The binder covered a surface of Campylobacter flavodoxin made of short helical stretches and the loops beside them, where hydrophobic side chains lay among polar and charged ones. The binder itself was a helical miniprotein of 83 residues. All structures and binding outcomes described here were computed, not measured.

Target sequence: MSKILVSYATKGGDTKEVAEFIADILKADVIEAKNLNENDLNSHDGFIFAASTHGDGQIFANFDDKLGLLNQTDFNGRKVALVGVGNQERHGNDFCSGLSAFLPVLKKAKIIGATDANGYKFNFSRSFINDKFIGLVVDFKGDSDWKSRAEKWAESLNF

Starting binder sequence: MDEYIEKILEMTRDQAKELAEKYGIDIESFLKLAKKMAKPANGGKEKADDWFAEFVMQSASDKVRKGEVDKKELKEDFDKFFQ

A model of the two together, with the target as the first chain:
Amino acid sequence: MSKILVSYATKGGDTKEVAEFIADILKADVIEAKNLNENDLNSHDGFIFAASTHGDGQIFANFDDKLGLLNQTDFNGRKVALVGVGNQERHGNDFCSGLSAFLPVLKKAKIIGATDANGYKFNFSRSFINDKFIGLVVDFKGDSDWKSRAEKWAESLNF
Amino acid sequence: MDEYIEKILEMTRDQAKELAEKYGIDIESFLKLAKKMAKPANGGKEKADDWFAEFVMQSASDKVRKGEVDKKELKEDFDKFFQ
């Protein structure tokens, strides 16, 4: 049985709601990224990092400040899943692009939970690579089915 | 996905430029993004050149999704860099 930590960074509460929903399904611990520390990263078997995209595709600042901590962490093959929250109508040219900032700092981690485009109508995303998003992407305000998608996604993860 | 991403992070600038030229990937869009993304905390992407390969592969993947680039041809070109 894997001990899972969900860490999220949120500005308006949308990402918090998605992260807490997923954590409840997985019976995972949850922590806001601004409070994430080395002990948290060393005491869990798997991770979910949830963030929204701001600016021109940049990750939300409260997680942005923690990328250094992640870069210093030896994940030792532990599994990490990513969750991006965005708005494809308002930010369709950079839909959940901020998730790409995790890629250089998750060395030695095994990234899981890639998803296909699945009917979303974004123009461009830096989180879409090799015919998949690198994690779950949620159009929180535009996708009334996001809970169903997030639940199926969470249940499919093999930590 | 993690193995594919690891290979992208190992691509050279010349390899990424080769794909960008072959597949018509817009370098001006990269330069505009690079200017805006020059923040120290962006996952170690403090210099624009550090993520040029990622941008090219992200753009190529988008072109595949839109039917503008053949998926098998892109994979063959990419795999040749690691033989």
């Amino acid at each position: 049985m894997s001990k899972i930590l969900v860490s999220y960074a949120t500005k308006g509460g949308d990402t918090k709601e998605v992260a807490e929903f997923i954590a409840d399904i997985l019976k995972a611990d949850v922590i806001e990224a601004k409070n994430l520390n080395e002990n948290d990263l060393n005491s869990h078997d798997g991770f979910i990092f949830a963030a929204s995209t701001h600016g021109d595709g940049q990750i939300f600042a409260n997680f942005d400040d923690k990328l250094g901590l992640l870069n210093q962490t030896d994940f030792n093959g532990r599994k990490v899943a990513l969750v991006g929250v965005g708005n494809q109508e308002r930010h369709g040219n950079d839909f959940c692009s901020g998730l790409s900032a995790f890629l250089p700092v998750l060395k030695k981690a095994k990234i899981i939970g890639a998803t296909d485009a699945n009917g979303y109508k974004f123009n461009f995303s830096r989180s879409f690579i090799n015919d998949k998003f690198i994690g779950l992407v949620v159009d929180f305000k535009g996708d009334s089915d996001w809970k169903s998608r997030a639940e199926k996604w969470a249940e499919s993860l093999n930590f | 996905m993690d193995e594919y991403i690891e290979k992208i992070l190992e691509m050279t600038r010349d390899q990424a430029k080769e794909l960008a030229e072959k597949y018509g990937i817009d370098i001006e869009s990269f330069l505009k993004l690079a200017k805006k993304m020059a923040k120290p905390a962006n996952g170690g992407k403090e210099k624009a050149d550090d993520w040029f390969a990622e941008f090219v592969m992200q753009s190529a993947s988008d072109k595949v999704r839109k039917g503008e680039v053949d998926k098998k041809e892109l994979k063959e070109d990419f795999d040749k860099f690691f033989q």

Each mutant was made from the best design up to that point, called the template, and was compared with it.

## Mutant 1: Lys66Thr

Lys66Thr, in the binder's fourth helix, was predicted to diminish binding. A long, positively charged side chain gave way to a short, branched one. Neither this mutant nor the starting design could be placed reliably on the target, so contacts could not explain the result. The starting design remained the template.

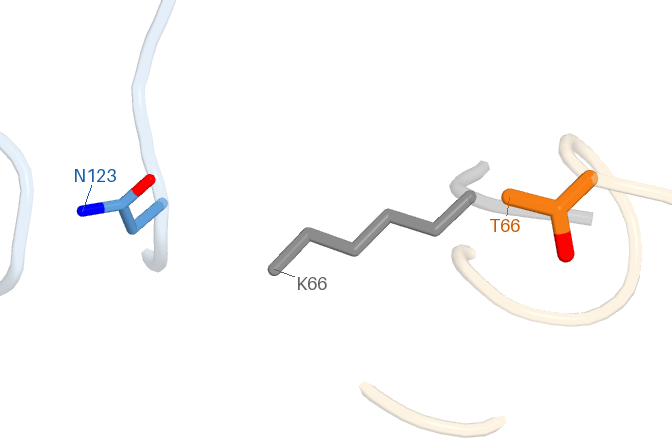
Binder substitution Lys66Thr with target Asn123, showing the old side chain in gray, the new one in orange and the target's residues in blue. Only one of the repeated predictions is pictured each time, with dashes for its possible hydrogen bonds; a bond that most other predictions lack is treated as absent in the text.

## Mutant 2: Gln58Asn

Computed binding went down with Gln58Asn, also in the fourth helix. The substitution kept the amide and shortened its reach by a methylene group. The binder's position was uncertain before and after, leaving the cause open, and the substitution was dropped.

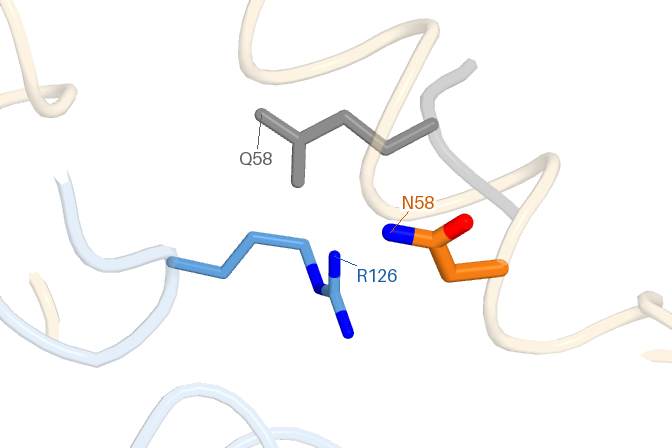
Gln58Asn with target Arg126, the old binder superimposed on the new pose.

## Mutant 3: Pro40Lys

Pro40Lys, in the third helix, was predicted to boost binding greatly. The binder now took up a well-defined position, with its Lys40 against target Phe60 and Asp64. Proline lacks a backbone amide hydrogen and tends to disrupt helices, so removing it may have steadied this segment. Lysine also offered a hydrocarbon stem suited to an aromatic neighbor and a positive tip suited to an acidic one. Either effect could have contributed. This mutant became the template.

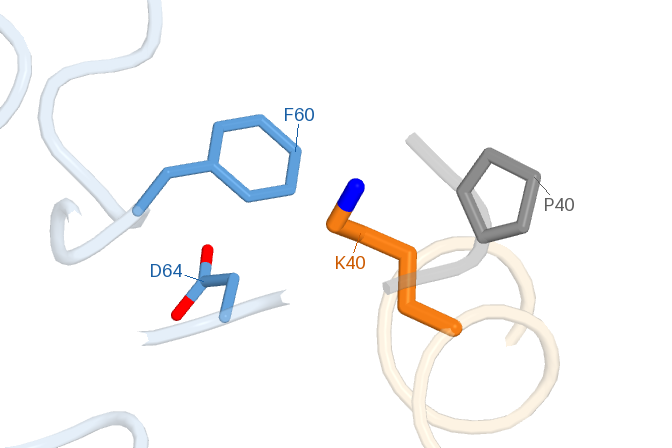
Pro40Lys with target Phe60 and Asp64.

## Mutant 4: Phe30Pro/Ala41Thr/Phe55Tyr

With Phe30Pro/Ala41Thr/Phe55Tyr, computed binding fell sharply. In the third helix, binder Phe30 had grazed target Arg126, whereas proline made no lasting contact. Binder Ala41 had rested on target Leu67 and hydrogen-bonded through its backbone to Asn71; threonine touched Leu67 and Gly68 without that bond. In the fourth helix, position 55 traded packing against target Ile59 for a faint contact with Arg126. Binder Lys40 also lost its packing against target Asp64. A proline within a helix was a plausible culprit, but no substitution was tested alone. None was kept.

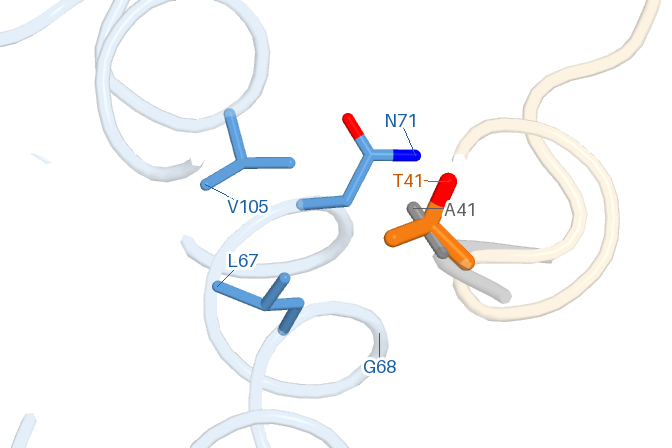
Ala41Thr with target Leu67, Gly68, Asn71 and Val105.

## Mutant 5: Tyr4Ser/Glu10Gln/Met37Phe

Tyr4Ser/Glu10Gln/Met37Phe was predicted to diminish binding severely. In the template's first helix, Tyr4 had lain against target Ile129 and Asn130, and Glu10 had just reached target Lys107. Met37, in the binder's third helix, had fitted against target Ile59, Phe60 and Ala101. The mutant had no dependable placement. Losing the tyrosine ring or replacing flexible methionine with a rigid ring might have spoiled the fit, though the effects could not be separated. The template stood.

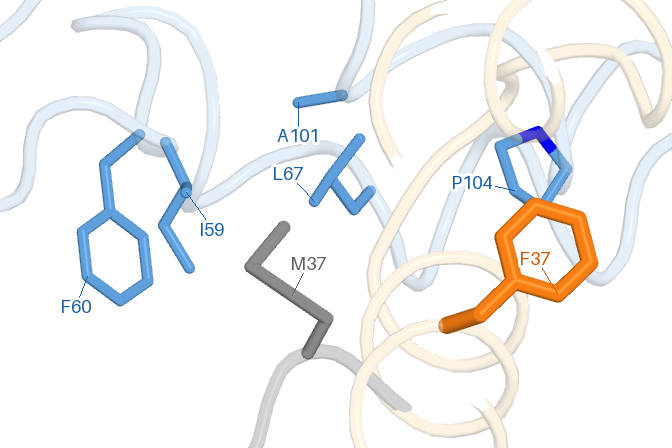
Met37Phe with target Ile59, Phe60, Leu67, Ala101 and Pro104, the mutant superimposed on the template's pose.

## Mutant 6: Asp2Ser

Asp2Ser, at the start of the first helix, sent computed binding steeply down. Aspartate had only brushed target Ile111, and serine packed against it, so the contacts did not account for the loss. A negative charge often stabilizes the amino end of a helix, which offered one possible reason. The binder kept Asp2.

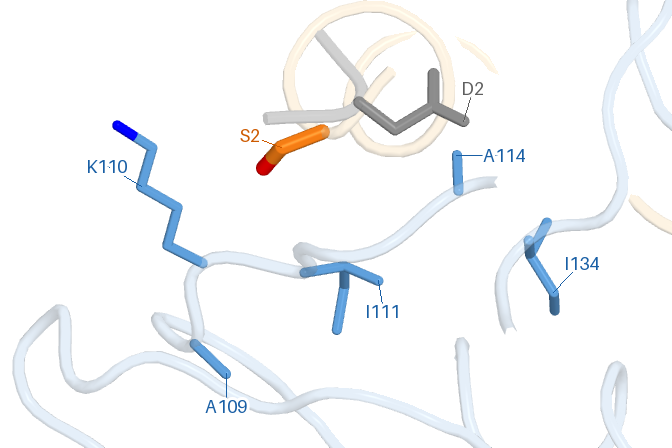
Asp2Ser with target Ala109, Lys110, Ile111, Ala114 and Ile134.

## Mutant 7: Leu9Arg/Met37Ile/Phe55His

Leu9Arg/Met37Ile/Phe55His brought a large drop in computed binding. Leu9, in the binder's first helix, had sat against target Leu103, Pro104 and Lys107, while binder Met37 and Phe55 had both met target Ile59. The mutant could not be positioned with confidence. Arginine would have put a positive charge beside hydrophobic residues and a lysine, a likely mismatch, but the branched isoleucine or more polar histidine could also have mattered. All were discarded.

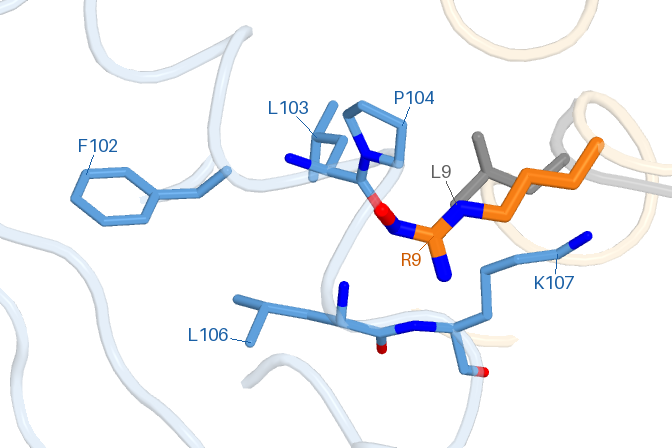
Leu9Arg with target Phe102, Leu103, Pro104, Leu106 and Lys107.

## Mutant 8: Lys47Tyr

In the fourth helix, Lys47Tyr was predicted to diminish binding greatly. Lysine had both packed against target Pro104 and hydrogen-bonded to its backbone. Tyrosine touched Pro104 and Val105 but lost the bond. Binder Ile5, Leu9 and Trp51 also came away from target Leu103, Pro104 and Val105, respectively, suggesting that the bulky ring disturbed the seating of both the first and fourth helices. Lysine was retained.

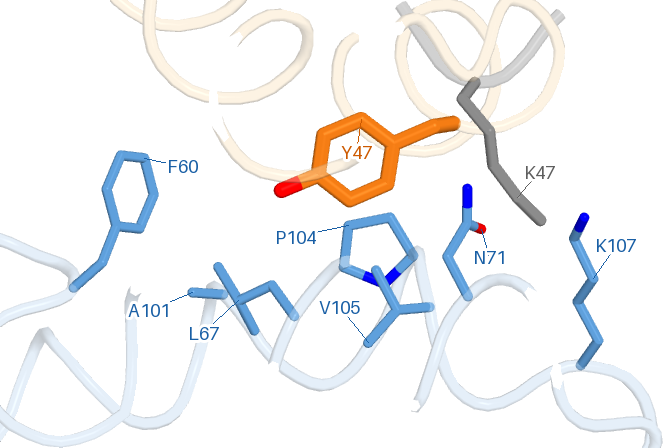
Lys47Tyr with target residues including Leu67, Asn71, Pro104 and Val105.

## Mutant 9: Trp51Tyr

Trp51Tyr, a turn further along the fourth helix, was predicted to boost binding. Tryptophan had covered target Ala101, Pro104 and Val105. Tyrosine gave up Val105, kept the others and added a hydrogen bond to the backbone of Ala101. Elsewhere, binder Asp2 now packed against target Ile111 and bonded to its backbone, and binder Asn42 met target Gly68. The smaller ring with its hydroxyl probably suited a patch that offered both hydrophobic surface and a backbone partner. The new template carried Pro40Lys/Trp51Tyr.

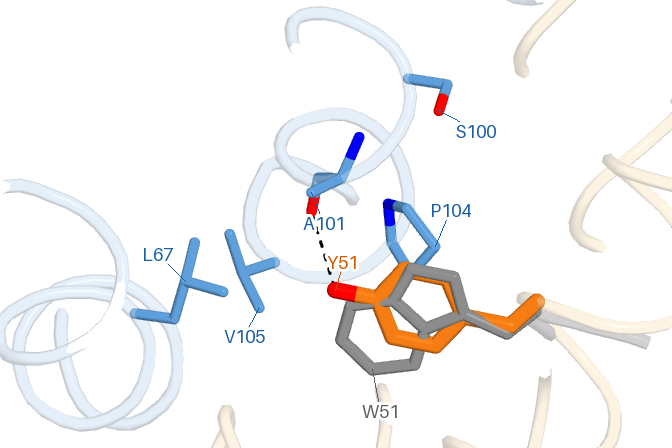
Trp51Tyr with target Leu67, Ser100, Ala101, Pro104 and Val105.

## Mutant 10: Ile5Leu/Met57Ile/Arg65Lys

After Ile5Leu/Met57Ile/Arg65Lys, computed binding went far down. Binder Ile5 had touched target Leu103. In the binder's fourth helix, Met57 had made no persistent target contact, while Arg65 had lain against target Phe122 and Phe128 and bonded to the backbone of Asn123. Although each substitution was conservative, the mutant's placement became unreliable. Lysine lacks the flat guanidinium group that suits aromatic neighbors, a possible cause that was not isolated. The template was unchanged.

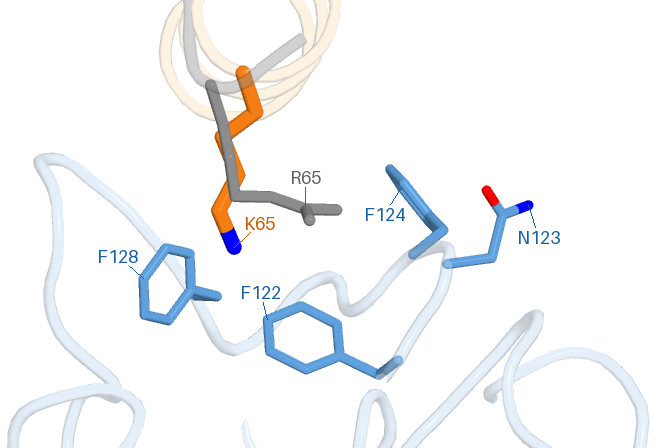
Arg65Lys with target Phe122, Asn123, Phe124 and Phe128, the mutant superimposed on the template's pose.

## Mutant 11: Asp50Tyr

Asp50Tyr, in the fourth helix, lowered computed binding. Both side chains packed against target Pro104 and Lys107, but only aspartate formed a salt bridge with the lysine. The backbone of binder Leu9 gained a hydrogen bond to that lysine, while binder Asp2 lost its bond to target Ile111. The ring apparently did not make up for the polar contacts lost, and it was not adopted.

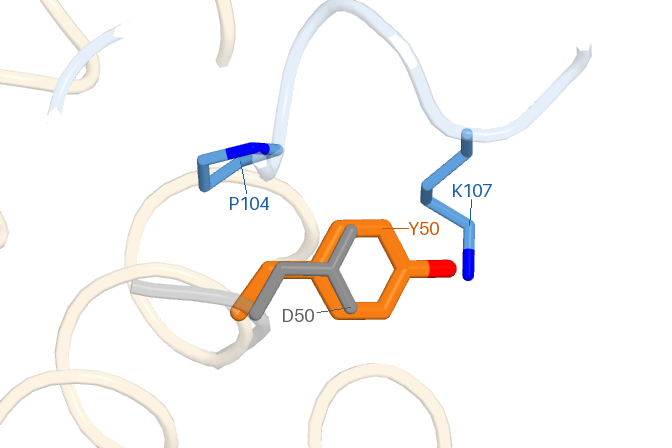
Asp50Tyr with target Pro104 and Lys107.

## Mutant 12: Met57Leu/Arg65Leu/Lys71Asn

Met57Leu/Arg65Leu/Lys71Asn was predicted to diminish binding sharply. Binder position 57 still had no steady partner on the target. Leu65 kept none of arginine's contacts with target Phe122, Asn123 and Phe128, and Lys71Asn, in the fifth helix, removed a salt bridge to target Asp131. Binder Ser61 and Lys66 lost their respective bonds to the target backbone at Asn130 and Asn123, and binder Asp2 stopped packing against target Ile111. This pattern suggested a loosened hold on the target's phenylalanine-rich loop, without singling out one substitution. The mutant was set aside.

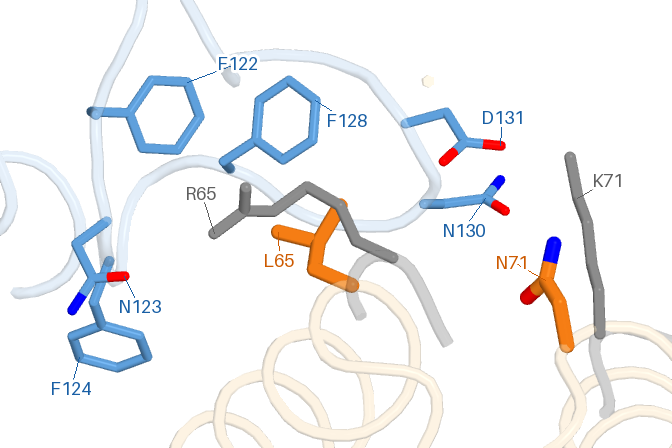
Arg65Leu/Lys71Asn with target Phe122, Asn123, Phe124, Phe128, Asn130 and Asp131.

## Mutant 13: Glu54Val

Glu54Val, in the fourth helix, left computed binding about level. Glutamate had touched target Ser100 and Leu103, and valine touched Leu103 and Pro104. Either side chain seemed able to supply the hydrocarbon surface that met the leucine. The template stayed as it was.

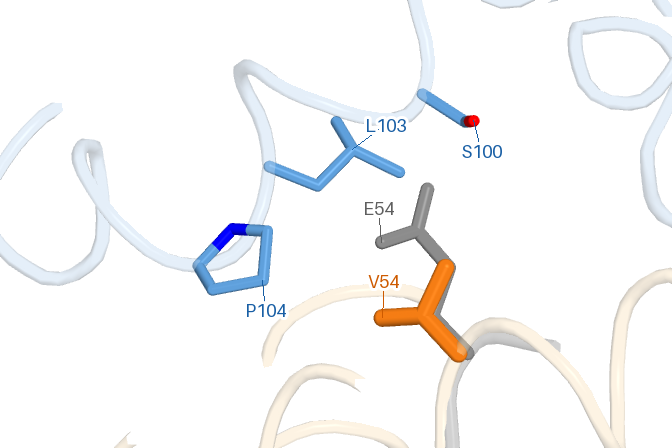
Glu54Val with target Ser100, Leu103 and Pro104.

## Mutant 14: Glu54Val/Gln58Ser/Asp62Asn

With Glu54Val/Gln58Ser/Asp62Asn, along one face of the fourth helix, computed binding went up. Valine met target Leu103, and serine preserved glutamine's contacts with target Arg126 and Ile129. Asparagine stayed against target Phe124 and added a hydrogen bond to the backbone of Ser125. Binder Ile5, Ser59 and Ser61 gained packing against target Ile111, Phe124 and Phe128, respectively. In exchange, target Lys107 lost its contact with binder Leu9 and its salt bridge with Asp50, and binder Arg65 lost its bond to target Asn123.

Since Glu54Val alone had been neutral, the gain probably involved one or both of the other substitutions. Asparagine can donate a hydrogen bond where aspartate cannot, and the small serine may have let the helix settle closer. All three entered the template.

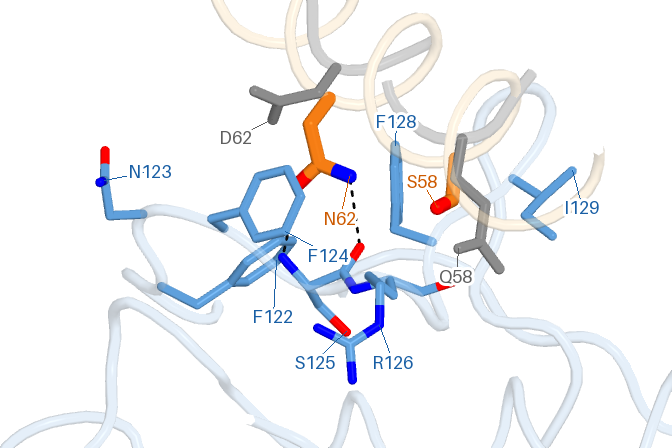
Gln58Ser/Asp62Asn with target residues including Phe124, Ser125, Arg126, Phe128 and Ile129.

## Mutant 15: Lys71His

Lys71His, in the fifth helix, made little difference to computed binding. The salt bridge to target Asp131 gave way to a glancing contact with target Asn130, implying that the bridge was dispensable in this template. The substitution was not carried forward.

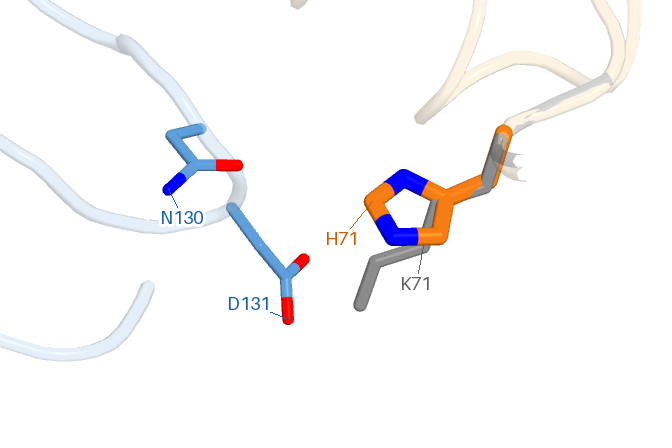
Lys71His with target Asn130 and Asp131.

## The design and its interface

The best design was mutant 14, which carried Pro40Lys/Trp51Tyr/Glu54Val/Gln58Ser/Asp62Asn and was predicted to bind far better than the start.

Its sequence: MDEYIEKILEMTRDQAKELAEKYGIDIESFLKLAKKMAKKANGGKEKADDYFAVFVMSSASNKVRKGEVDKKELKEDFDKFFQ

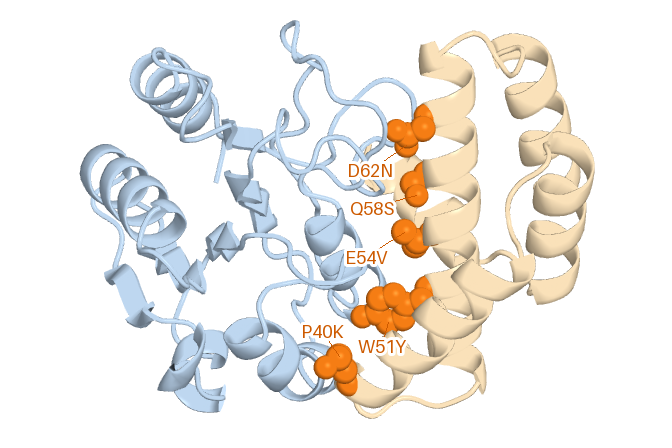
The whole final complex, with the target in pale blue, the binder in pale orange and the side chains that differ from the start as orange spheres.

Against the target's helices, the predictions favored side chains that combined packing with a polar contact. Binder Lys40 formed a salt bridge with target Asp64 in the final model, while binder Lys47 and Tyr51 bonded to the target backbone at Pro104 and Ala101. Aliphatic residues at binder positions 5 and 9 covered target Leu103 and Pro104. Aspartate was preferred to serine at binder position 2 and to tyrosine at 50.

Along the target loop from Tyr120 to Asn130, the favored design covered aromatic rings and bonded to the backbone, using binder Ser61, Asn62 and Arg65, with a small serine at 58 and lysine at 66. Support for positions 62 and 65, and for serine at 58, came only from combined substitutions, and Ser61 was never varied. Binder position 54 accepted glutamate or valine, and 71 accepted lysine or histidine.

The predictions argued against proline in the binder's third helix and a bulky ring at 47. More tentatively, they disfavored a charge at 9, removing the ring at 4, and replacing Met37 or Arg65, even with chemically similar residues.